User: The target is a bacterial ATP-citrate synthase/succinyl-CoA ligase C-terminal domain-containing protein.

Target sequence: MSDENVKGIFVNIFGGIMRCDVIANGVVEAAKQIGLDRPLVVRLEGTNVEIGKRILNESGLNIVAADSMADGAQKIVALVQ

Starting antibody Fv, numbered sequentially along each chain: VH: QVQLVQSGAEVKKPGSSVKVSCKASGGTFGSNLVSWVRQAPGQGLEWMGWIEPSSGKTNYAQKFQGRVIITADESSNTAYMELNSLKSEDTAVYYCAKESVIRGPDGGLEVLYGFDIWGQGTMVTVSS VL: DIVLTQTPLSLPVSLGDQASISCRSSQSLDLPFLPPLLHWYLQKPGQSPKLLIYKVSNRLSGVPDRFSGSGSGTDFTLKISRVEAEDLGVYFCSQINIEGITTFGAGTKLELK

Computed backbone of the complex, before any changes:
């Protein structure tokens, strides 16, 4: 995957009872450490989804939560244009 | 600040059930999980399970699976823990507890993942 | 389930002493990109537990700076640089996993000699 050709990233996190707030914090910290320079869309499924979305959206990073695979696909297309 | 206010002490006979309430006051549970933790006299803390009040999803400690039922009523900001088939070993103080989400120094959300808000505890005594 | 083993179970001190409490987990608590979700509580007689330290080393607001936490992997330590009378009670470590399953150590009673 070339940095020059990758315009955005979509990650789908799947877990029936997993704490999305833990996952969202991990994603934000990973993005900080890696030095995220592209839009990142994350779909969360599990528990604490609303807290998880707030963590992502309020991180001050170019990270957006999605509600579904379709929503995520639409959001990543919009963000990379 | 949210406070958790629990129902009063109960005395129960073996084989019966108890249902303890936990009401959020001065705010709501939010979208956080609410946990139940018990402590037998002179003993340590024992996590029983959690509920996500918004969805009704639960996760129980294996030890209590099949005996504990945790429920919530979002409209009243109240969570409940019901423990069935009581034994003398179930004599304990039962706590509800939750985690706060705070703003960190950089303006982002910080989750404690530790229980910083506890109910006052409900003593349940099981004796013949 | 992750077992947390605290040592010592009883820690007699004089006021002004440094105190050190160990918590050892049965599995590594290391996470990618996050500190371990390992916490410390103090419980005084007749009271609910109070959170002191969250995520290994973060003091909750209002907790004096004489309390410090450290560790990684399976080994974690709570230190009190100079014990005061208000610090006496039972200390518990705890951990939480990504499914919200929580376990506690058995406790360490900090008490006067």
């Amino acid at each position: 995957m070339s940095d020059e050709n990758v315009k955005g990233i979509f990650v789908n996190i799947f877990g029936g009872i997993m704490r999305c707030d833990v996952i969202a914090n991990g994603v934000v910290e990973a993005a900080k450490q890696i030095g995220l320079d592209r839009p990142l869309v994350v779909r969360l499924e599990g528990t604490n989804v609303e807290i998880g979305k707030r963590i992502l959206n309020e991180s001050g990073l170019n990270i957006v939560a999605a509600d579904s695979m379709a929503d995520g696909a639409q959001k990543i297309v919009a963000l990379v244009q | 600040q949210v406070q958790l206010v629990q129902s009063g002490a109960e005395v129960k006979k073996p084989g019966s059930s108890v249902k303890v309430s936990c009401k959020a006051s001065g705010g709501t549970f939010g979208s956080n999980l609410v946990s139940w933790v018990r402590q037998a006299p002179g003993q340590g803390l024992e996590w029983m399970g959690w509920i996500e009040p918004s969805s009704g999803k639960t996760n129980y400690a294996q030890k209590f699976q099949g005996r504990v039922i945790i429920t919530a009523d979002e409209s009243s900001n109240t969570a409940y823990m019901e423990l069935n088939s009581l034994k003398s070993e179930d004599t304990a103080v039962y706590y509800c507890a939750k985690e706060s989400v705070i703003r960190g120094p950089d303006g982002g959300l910080e989750v404690l993942y530790g229980f910083d808000i506890w109910g006052q505890g409900t003593m349940v005594t099981v004796s013949s | 389930d992750i077992v947390l083993t605290q040592t010592p179970l009883s820690l007699p001190v004089s006021l002004g002493d440094q105190a050190s409490i160990s918590c050892r987990s049965s599995q590594s608590l290391d996470l990618p990109f996050l500190p371990p979700l390992l916490h410390w509580y103090l419980q005084k007689p007749g009271q609910s537990p109070k959170l002191l330290i969250y995520k290994v080393s973060n003091r909750l607001s209002g907790v004096p700076d004489r309390f410090s936490g450290s560790g990684s992997g399976t080994d974690f330590t709570l230190k009190i640089s100079r014990v005061e009378a208000e610090d006496l009670g039972v200390y518990f470590c705890s951990q939480i996993n990504i499914e919200g399953i929580t376990t506690f150590g058995a406790g360490t009673k900090l008490e006067l000699k």

Model: Every structure and binding outcome here is a computational prediction, not a measurement.

User: Evaluate heavy-chain G108P + light-chain I96P + N97S: is it predicted to be a better binder, a worse binder, or equivalent? G108 grazes target E58, and the other two graze target R19.

Model: A worse binder, by prediction, so the starting design remains the incumbent. The mutant has no reliable pose. Two prolines may distort the loops, but the swaps cannot be judged separately.

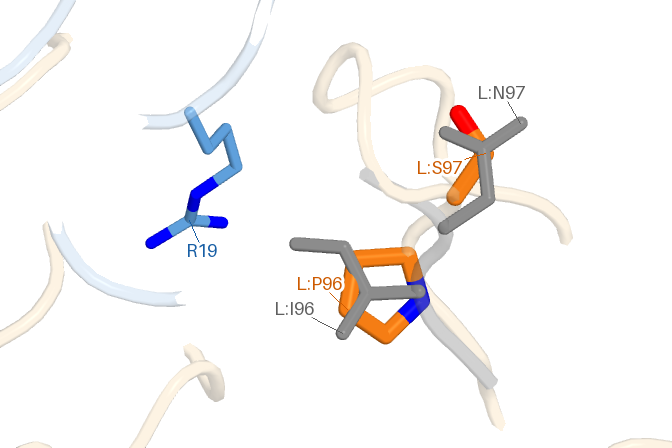
Light-chain I96P + N97S near target R19, with old side chains gray, new ones orange and target residues blue. Here and below, any dashes link polar atoms that lie close in one sampled model; only those that persist from model to model count as bonds in the text.

User: Is heavy-chain L33I + R103I predicted to improve on the incumbent? L33 rests against target R19 and N48. R103 forms a salt bridge with target E58, close to the like charge of target R54.

Model: No, it is a large predicted step backward, with no dependable pose. Isoleucine cannot form that salt bridge, and its branching near the backbone may fit poorly at 33.

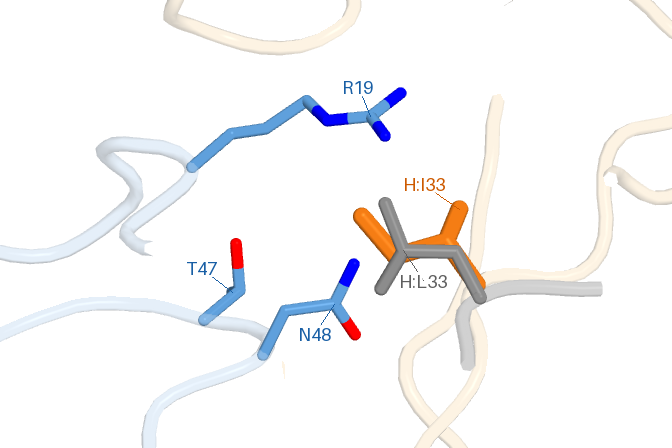
Heavy-chain L33I with target R19, T47 and N48.

User: Predict the consequence of heavy-chain N32S + R103F + light-chain E99K for target engagement. N32 brushes target N48 and I51, R103 pairs with target E58, and light-chain E99 lies against target I17.

Model: Engagement is predicted to be much weaker, and the pose is uncertain. Losing the salt bridge is again a suspect, though the light-chain charge reversal or the serine could also matter.

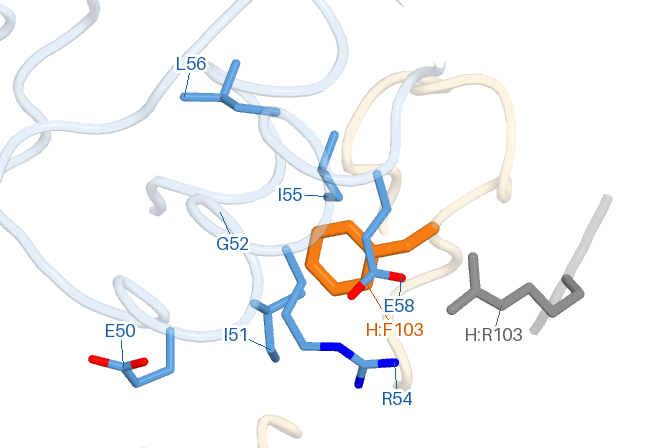
Heavy-chain R103F laid onto the incumbent's pose, near target I51, R54, I55 and E58.

User: Is the target predicted to be bound less tightly after heavy-chain R103L + light-chain G100R? R103 has its bridge to target E58, and G100 just reaches target R19.

Model: Yes, far less tightly in the prediction, with no settled pose. The new arginine could repel target R19. All three hydrophobic replacements for R103 accompany large losses, suggesting its charge matters, although none comes alone.

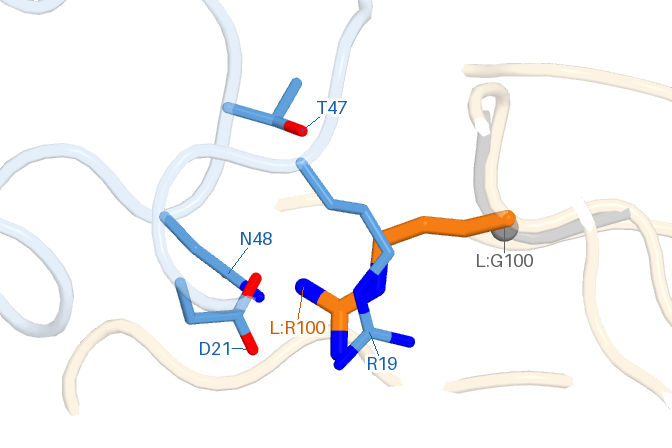
Light-chain G100R laid onto the incumbent's pose, with target R19, D21, T47 and N48.

User: Is heavy-chain S31G + Y113A expected to make the binder stickier? S31 skims target N48, E50 and I51. Y113 packs against target R19, D21 and V22, and hydrogen-bonds to N25 and the backbone of D21 and V22.

Model: Yes, it is predicted to be stickier, and it becomes the incumbent. G31 stays peripheral and A113 only grazes target R19. Heavy-chain V111 now packs against target D21 and V22, and its backbone hydrogen-bonds to N25. Removing the ring may let the CDR-H3 loop settle against this helix, though the glycine could contribute.

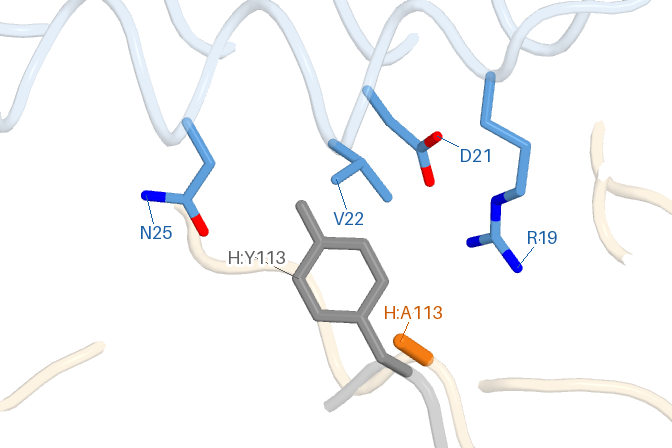
Heavy-chain Y113A with target R19, D21, V22 and N25.

User: Does heavy-chain E110W + light-chain G100A damage the interface? E110 has only slight contact with target N25, as G100 does with target R19.

Model: Yes, predicted binding suffers badly, and no trustworthy pose emerges. Tryptophan may be too bulky here, but such faint contacts do not explain the loss.

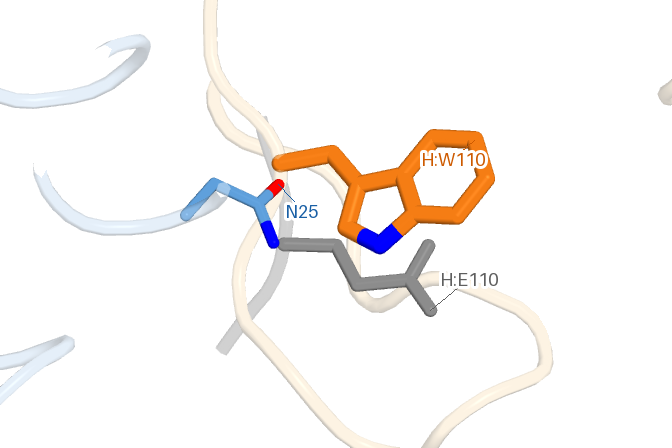
Heavy-chain E110W laid onto the incumbent's pose, beside target N25.

User: Evaluate heavy-chain G31D + A113Y: better, worse, or equivalent? G31 skims target N48 and I51, and A113 skims target R19.

Model: A worse binder, as modelled. Tyrosine regains its original contacts, but heavy-chain V111 comes away from target D21 and V22, and heavy-chain L33 from target T47. The ring seems to compete with V111 for the same surface. D31 also lies against target E50, a possible charge repulsion.

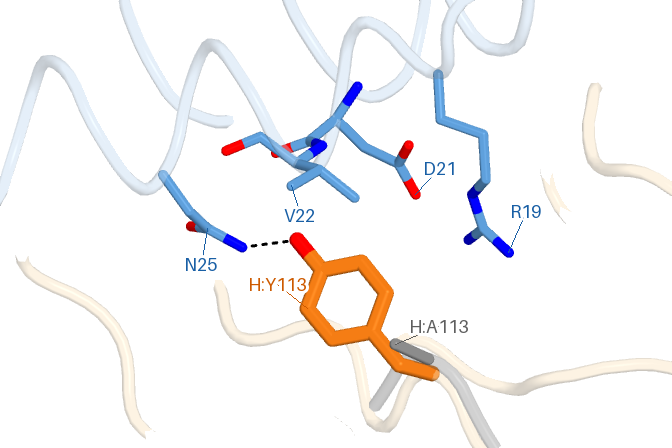
Heavy-chain A113Y with target R19, D21, V22 and N25.

User: Is heavy-chain V101M + A113W predicted to be an improvement? V101 sits against target I51, and A113 hardly reaches target R19.

Model: No, it is a major predicted setback. M101 keeps the I51 contact, while W113 hydrogen-bonds to target D21 and covers D21, V22 and N25. Heavy-chain V111 loses target V22 and its bond to N25, and heavy-chain L33 loses target T47. Once more, a large ring appears to gain contacts at its neighbors' expense, although methionine may share the blame.

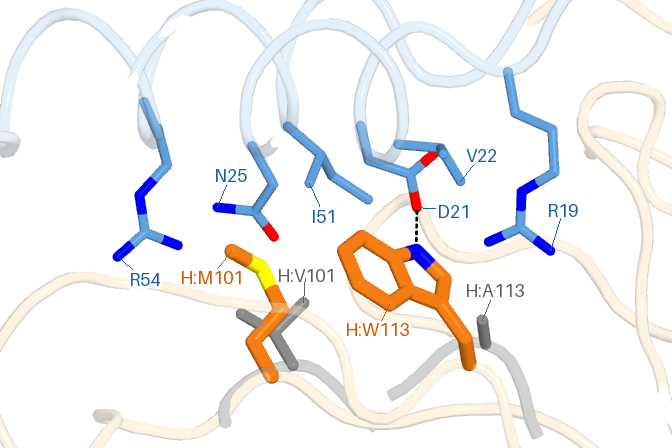
Heavy-chain A113W + V101M with target R19, D21, V22, N25, I51 and R54.

User: What does heavy-chain G30L + K57P + N59P do to target engagement? G30 grazes target I51, K57 hydrogen-bonds to the backbone of target G16 and G46, and N59 rests on target I17.

Model: It is expected to weaken engagement greatly. None of the new residues holds a lasting contact. Heavy-chain W50 also loses target I17, and heavy-chain L33 loses target T47. Proline cannot donate lysine's hydrogen bonds, and two prolines probably distort the CDR-H2 strand facing these target loops.

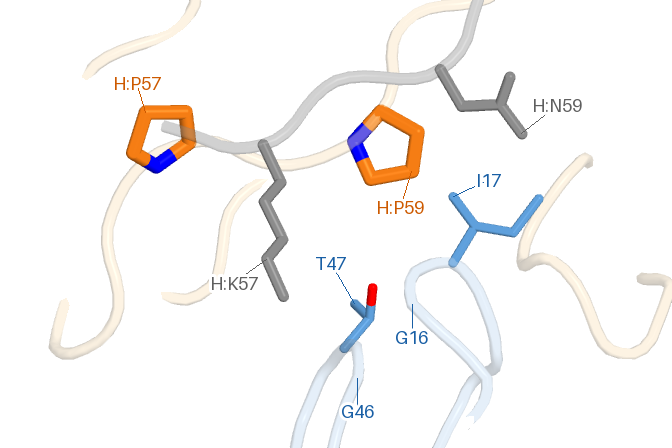
Heavy-chain K57P + N59P with target G16, I17, G46 and T47.

User: Is the target expected to be held less tightly after light-chain F33Y + E99Q? F33 lies against target E29, A30 and Q33, and E99 against target I17.

Model: Yes, less tightly, according to the prediction. Both new residues keep the same partners, so the contacts leave the decline unexplained.

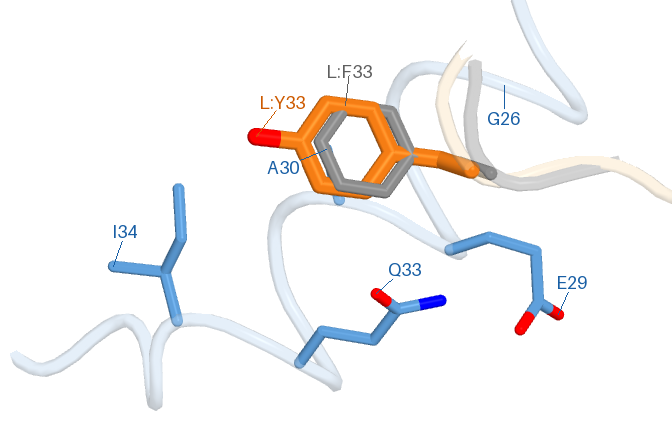
Light-chain F33Y with target G26, E29, A30, Q33 and I34.

User: Is heavy-chain G31R + L33I + E52Y expected to be stickier? G31 brushes target N48 and I51, and L33 packs against target R19, T47 and N48. E52 touches target T47 and hydrogen-bonds to the N48 backbone.

Model: No, it is predicted to be much less sticky, and it cannot be placed reliably. Tyrosine probably cannot reproduce glutamate's backbone bond. L33I also features in a second large loss, again without being isolated.

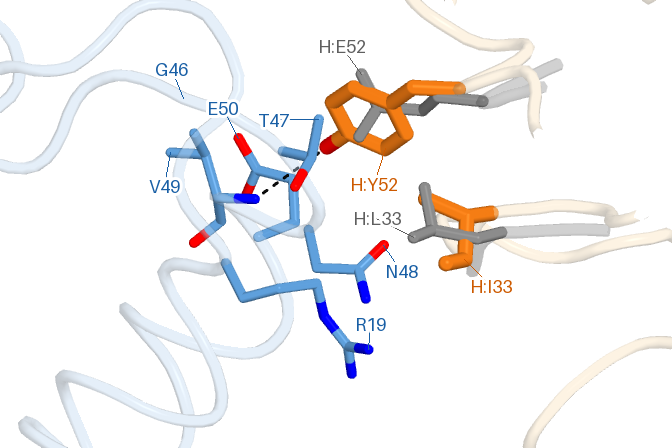
Heavy-chain E52Y + L33I with target R19 and the stretch from G46 to E50.

User: Does heavy-chain N32G + L33P + V111I harm the interface? N32 now hydrogen-bonds to target N48 and touches I51, while L33 meets target R19, T47 and N48. V111 contacts target D21, V22 and N25, with a backbone bond to N25.

Model: Yes, modelled binding suffers. I111 preserves valine's contacts, but G32 only skims target N48 and I51, and P33 keeps just N48. Heavy-chain W50 loses target I17, although heavy-chain K57 gains target T47. A loosened CDR-H1 is a plausible cause.

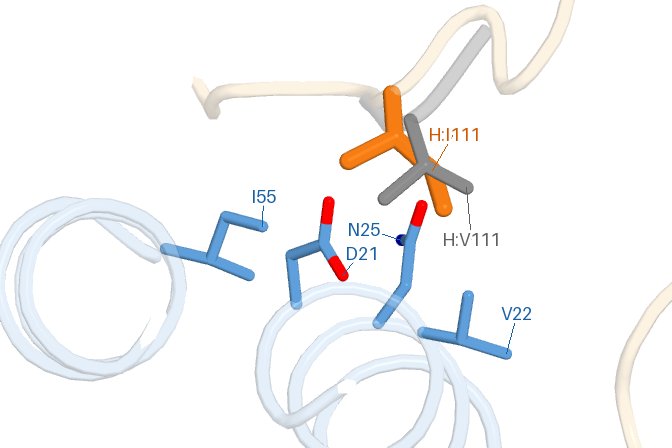
Heavy-chain V111I with target D21, V22, N25 and I55.

User: Evaluate heavy-chain G30V + light-chain L34Y: better, worse, or equivalent? G30 just reaches target I51, and L34 packs against target N25 and G26.

Model: A worse binder, computationally. Y34 keeps both partners, reaches target E29 and hydrogen-bonds to N25, as does the backbone of heavy-chain L109. V30 has no stable contact. The added contacts do not explain the result, but both replacements for G30 accompany losses, so its flexibility may matter.

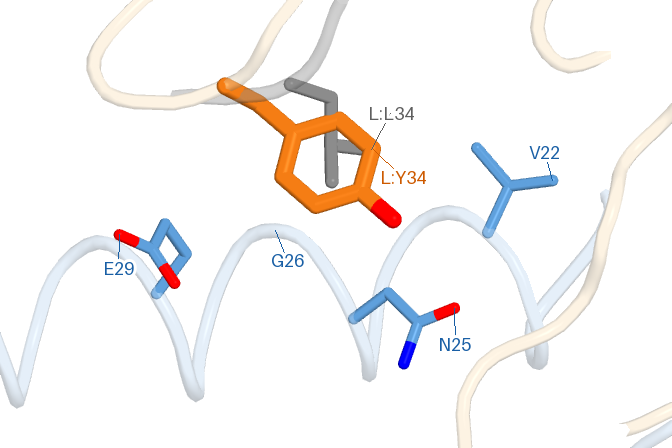
Light-chain L34Y with target V22, N25, G26 and E29.

User: Is heavy-chain N32G + D106L + light-chain G100S predicted to improve on the incumbent? N32 bonds to target N48 and touches I51, D106 forms a salt bridge with target K32, and G100 grazes target R19.

Model: Yes, it is a predicted improvement and becomes the incumbent. S100 packs against target R19 and hydrogen-bonds to it. The G32 backbone and heavy-chain E99 both bond to target N48, and that E99 is no longer close to the like charge of target D21. L106 makes no lasting contact.

In the heavy chain, V111 trades target V22 for I51, and the backbone bond to target N25 passes from V111 to L109. The new polar contacts plausibly outweigh the lost salt bridge. No swap earns sole credit, and N32G also appears in the earlier mutant with L33P, which loses ground.

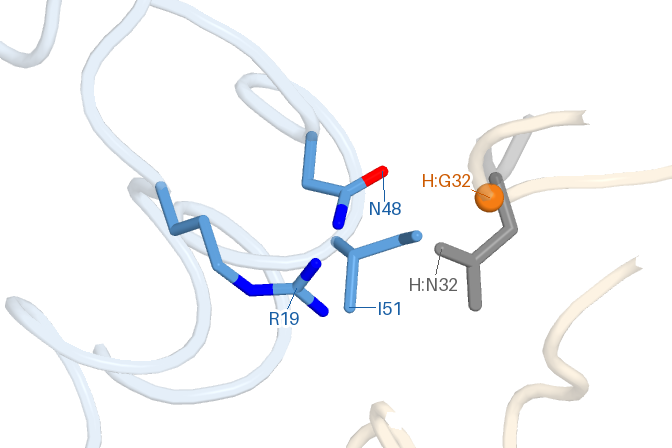
Heavy-chain N32G with target R19, N48 and I51.

User: Predict the effect of heavy-chain G32P + E110R + light-chain N97G on engagement. The G32 backbone bonds to target N48, E110 skims target N25 and I55, and N97 skims target R19.

Model: Engagement is computed to be far weaker. R110 gains a salt bridge with target E29 and a hydrogen bond to N25, while G97 stays marginal. P32 touches target I51 but loses the N48 bond. Heavy-chain E99 and L109 lose their bonds to target N48 and N25, and heavy-chain N59 leaves target I17. Proline, which has no backbone NH, may disrupt the network around N48.

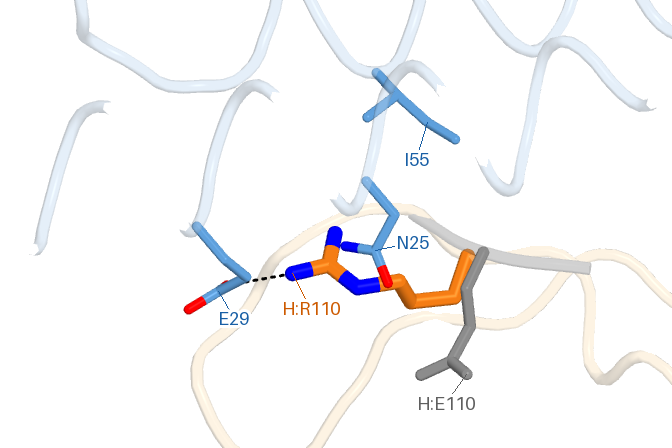
Heavy-chain E110R with target N25, E29 and I55.

User: Is the target predicted to be bound less tightly after heavy-chain G32F + V111L? G32 has its backbone bond to target N48, and V111 packs against target D21 and I51.

Model: Yes, predicted binding is much looser, with no credible pose. Phenylalanine may crowd target N48, or leucine may fit poorly in valine's place.

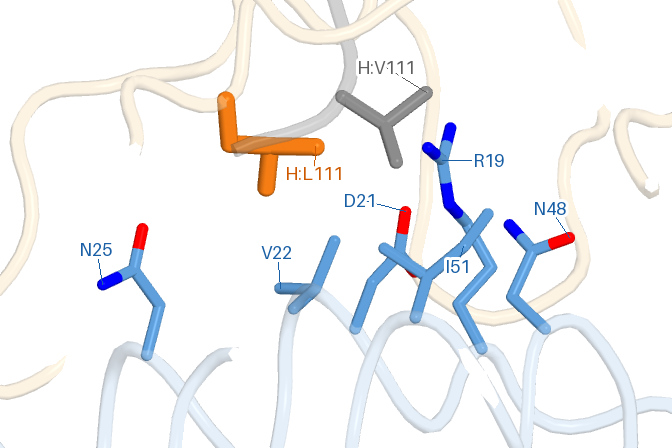
Heavy-chain V111L with target R19, D21, V22, N25, N48 and I51.

User: Which design is best overall?

Model: The one carrying heavy-chain S31G + N32G + D106L + Y113A + light-chain G100S. It is predicted to bind far better than the start, with moderate confidence in the interface.

Its sequence: VH: QVQLVQSGAEVKKPGSSVKVSCKASGGTFGGGLVSWVRQAPGQGLEWMGWIEPSSGKTNYAQKFQGRVIITADESSNTAYMELNSLKSEDTAVYYCAKESVIRGPLGGLEVLAGFDIWGQGTMVTVSS VL: DIVLTQTPLSLPVSLGDQASISCRSSQSLDLPFLPPLLHWYLQKPGQSPKLLIYKVSNRLSGVPDRFSGSGSGTDFTLKISRVEAEDLGVYFCSQINIESITTFGAGTKLELK

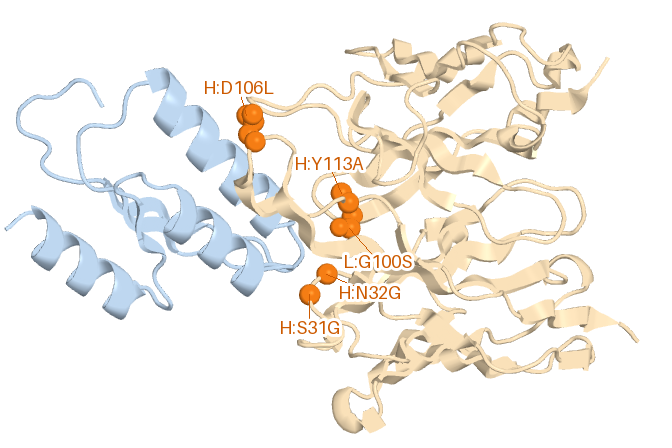
The whole final complex, with the target pale blue, the binder pale orange and side chains that differ from the start as orange spheres.

User: What does this target want from a binder?

Model: The predictions favor polar partners for its loops. Target R19 takes a salt bridge from heavy-chain E99 and hydrogen bonds from light-chain S100 and the I98 backbone. Target N48 bonds to heavy-chain G32, E52 and E99, and heavy-chain K57 holds the backbone of target G16 and G46. Nearby, heavy-chain L33 and W50 cover target T47, and W50 also covers I17.

On the helices, they favor mostly hydrophobic packing. Heavy-chain V101 and V111 meet target I51, and heavy-chain L109 meets target I55. Light-chain L34 and I98 cover target V22, and light-chain F33 lies over target A30. A positive charge at heavy-chain 103 pairs with target E58.

They also favor small residues at heavy-chain 30, 31, 32 and 113. They argue against rings at heavy-chain 113, hydrophobic replacements for heavy-chain R103, and prolines in the contacting loops, although every swap is judged in combination. Extra contacts at one position seem to count for little when its neighbors lose theirs.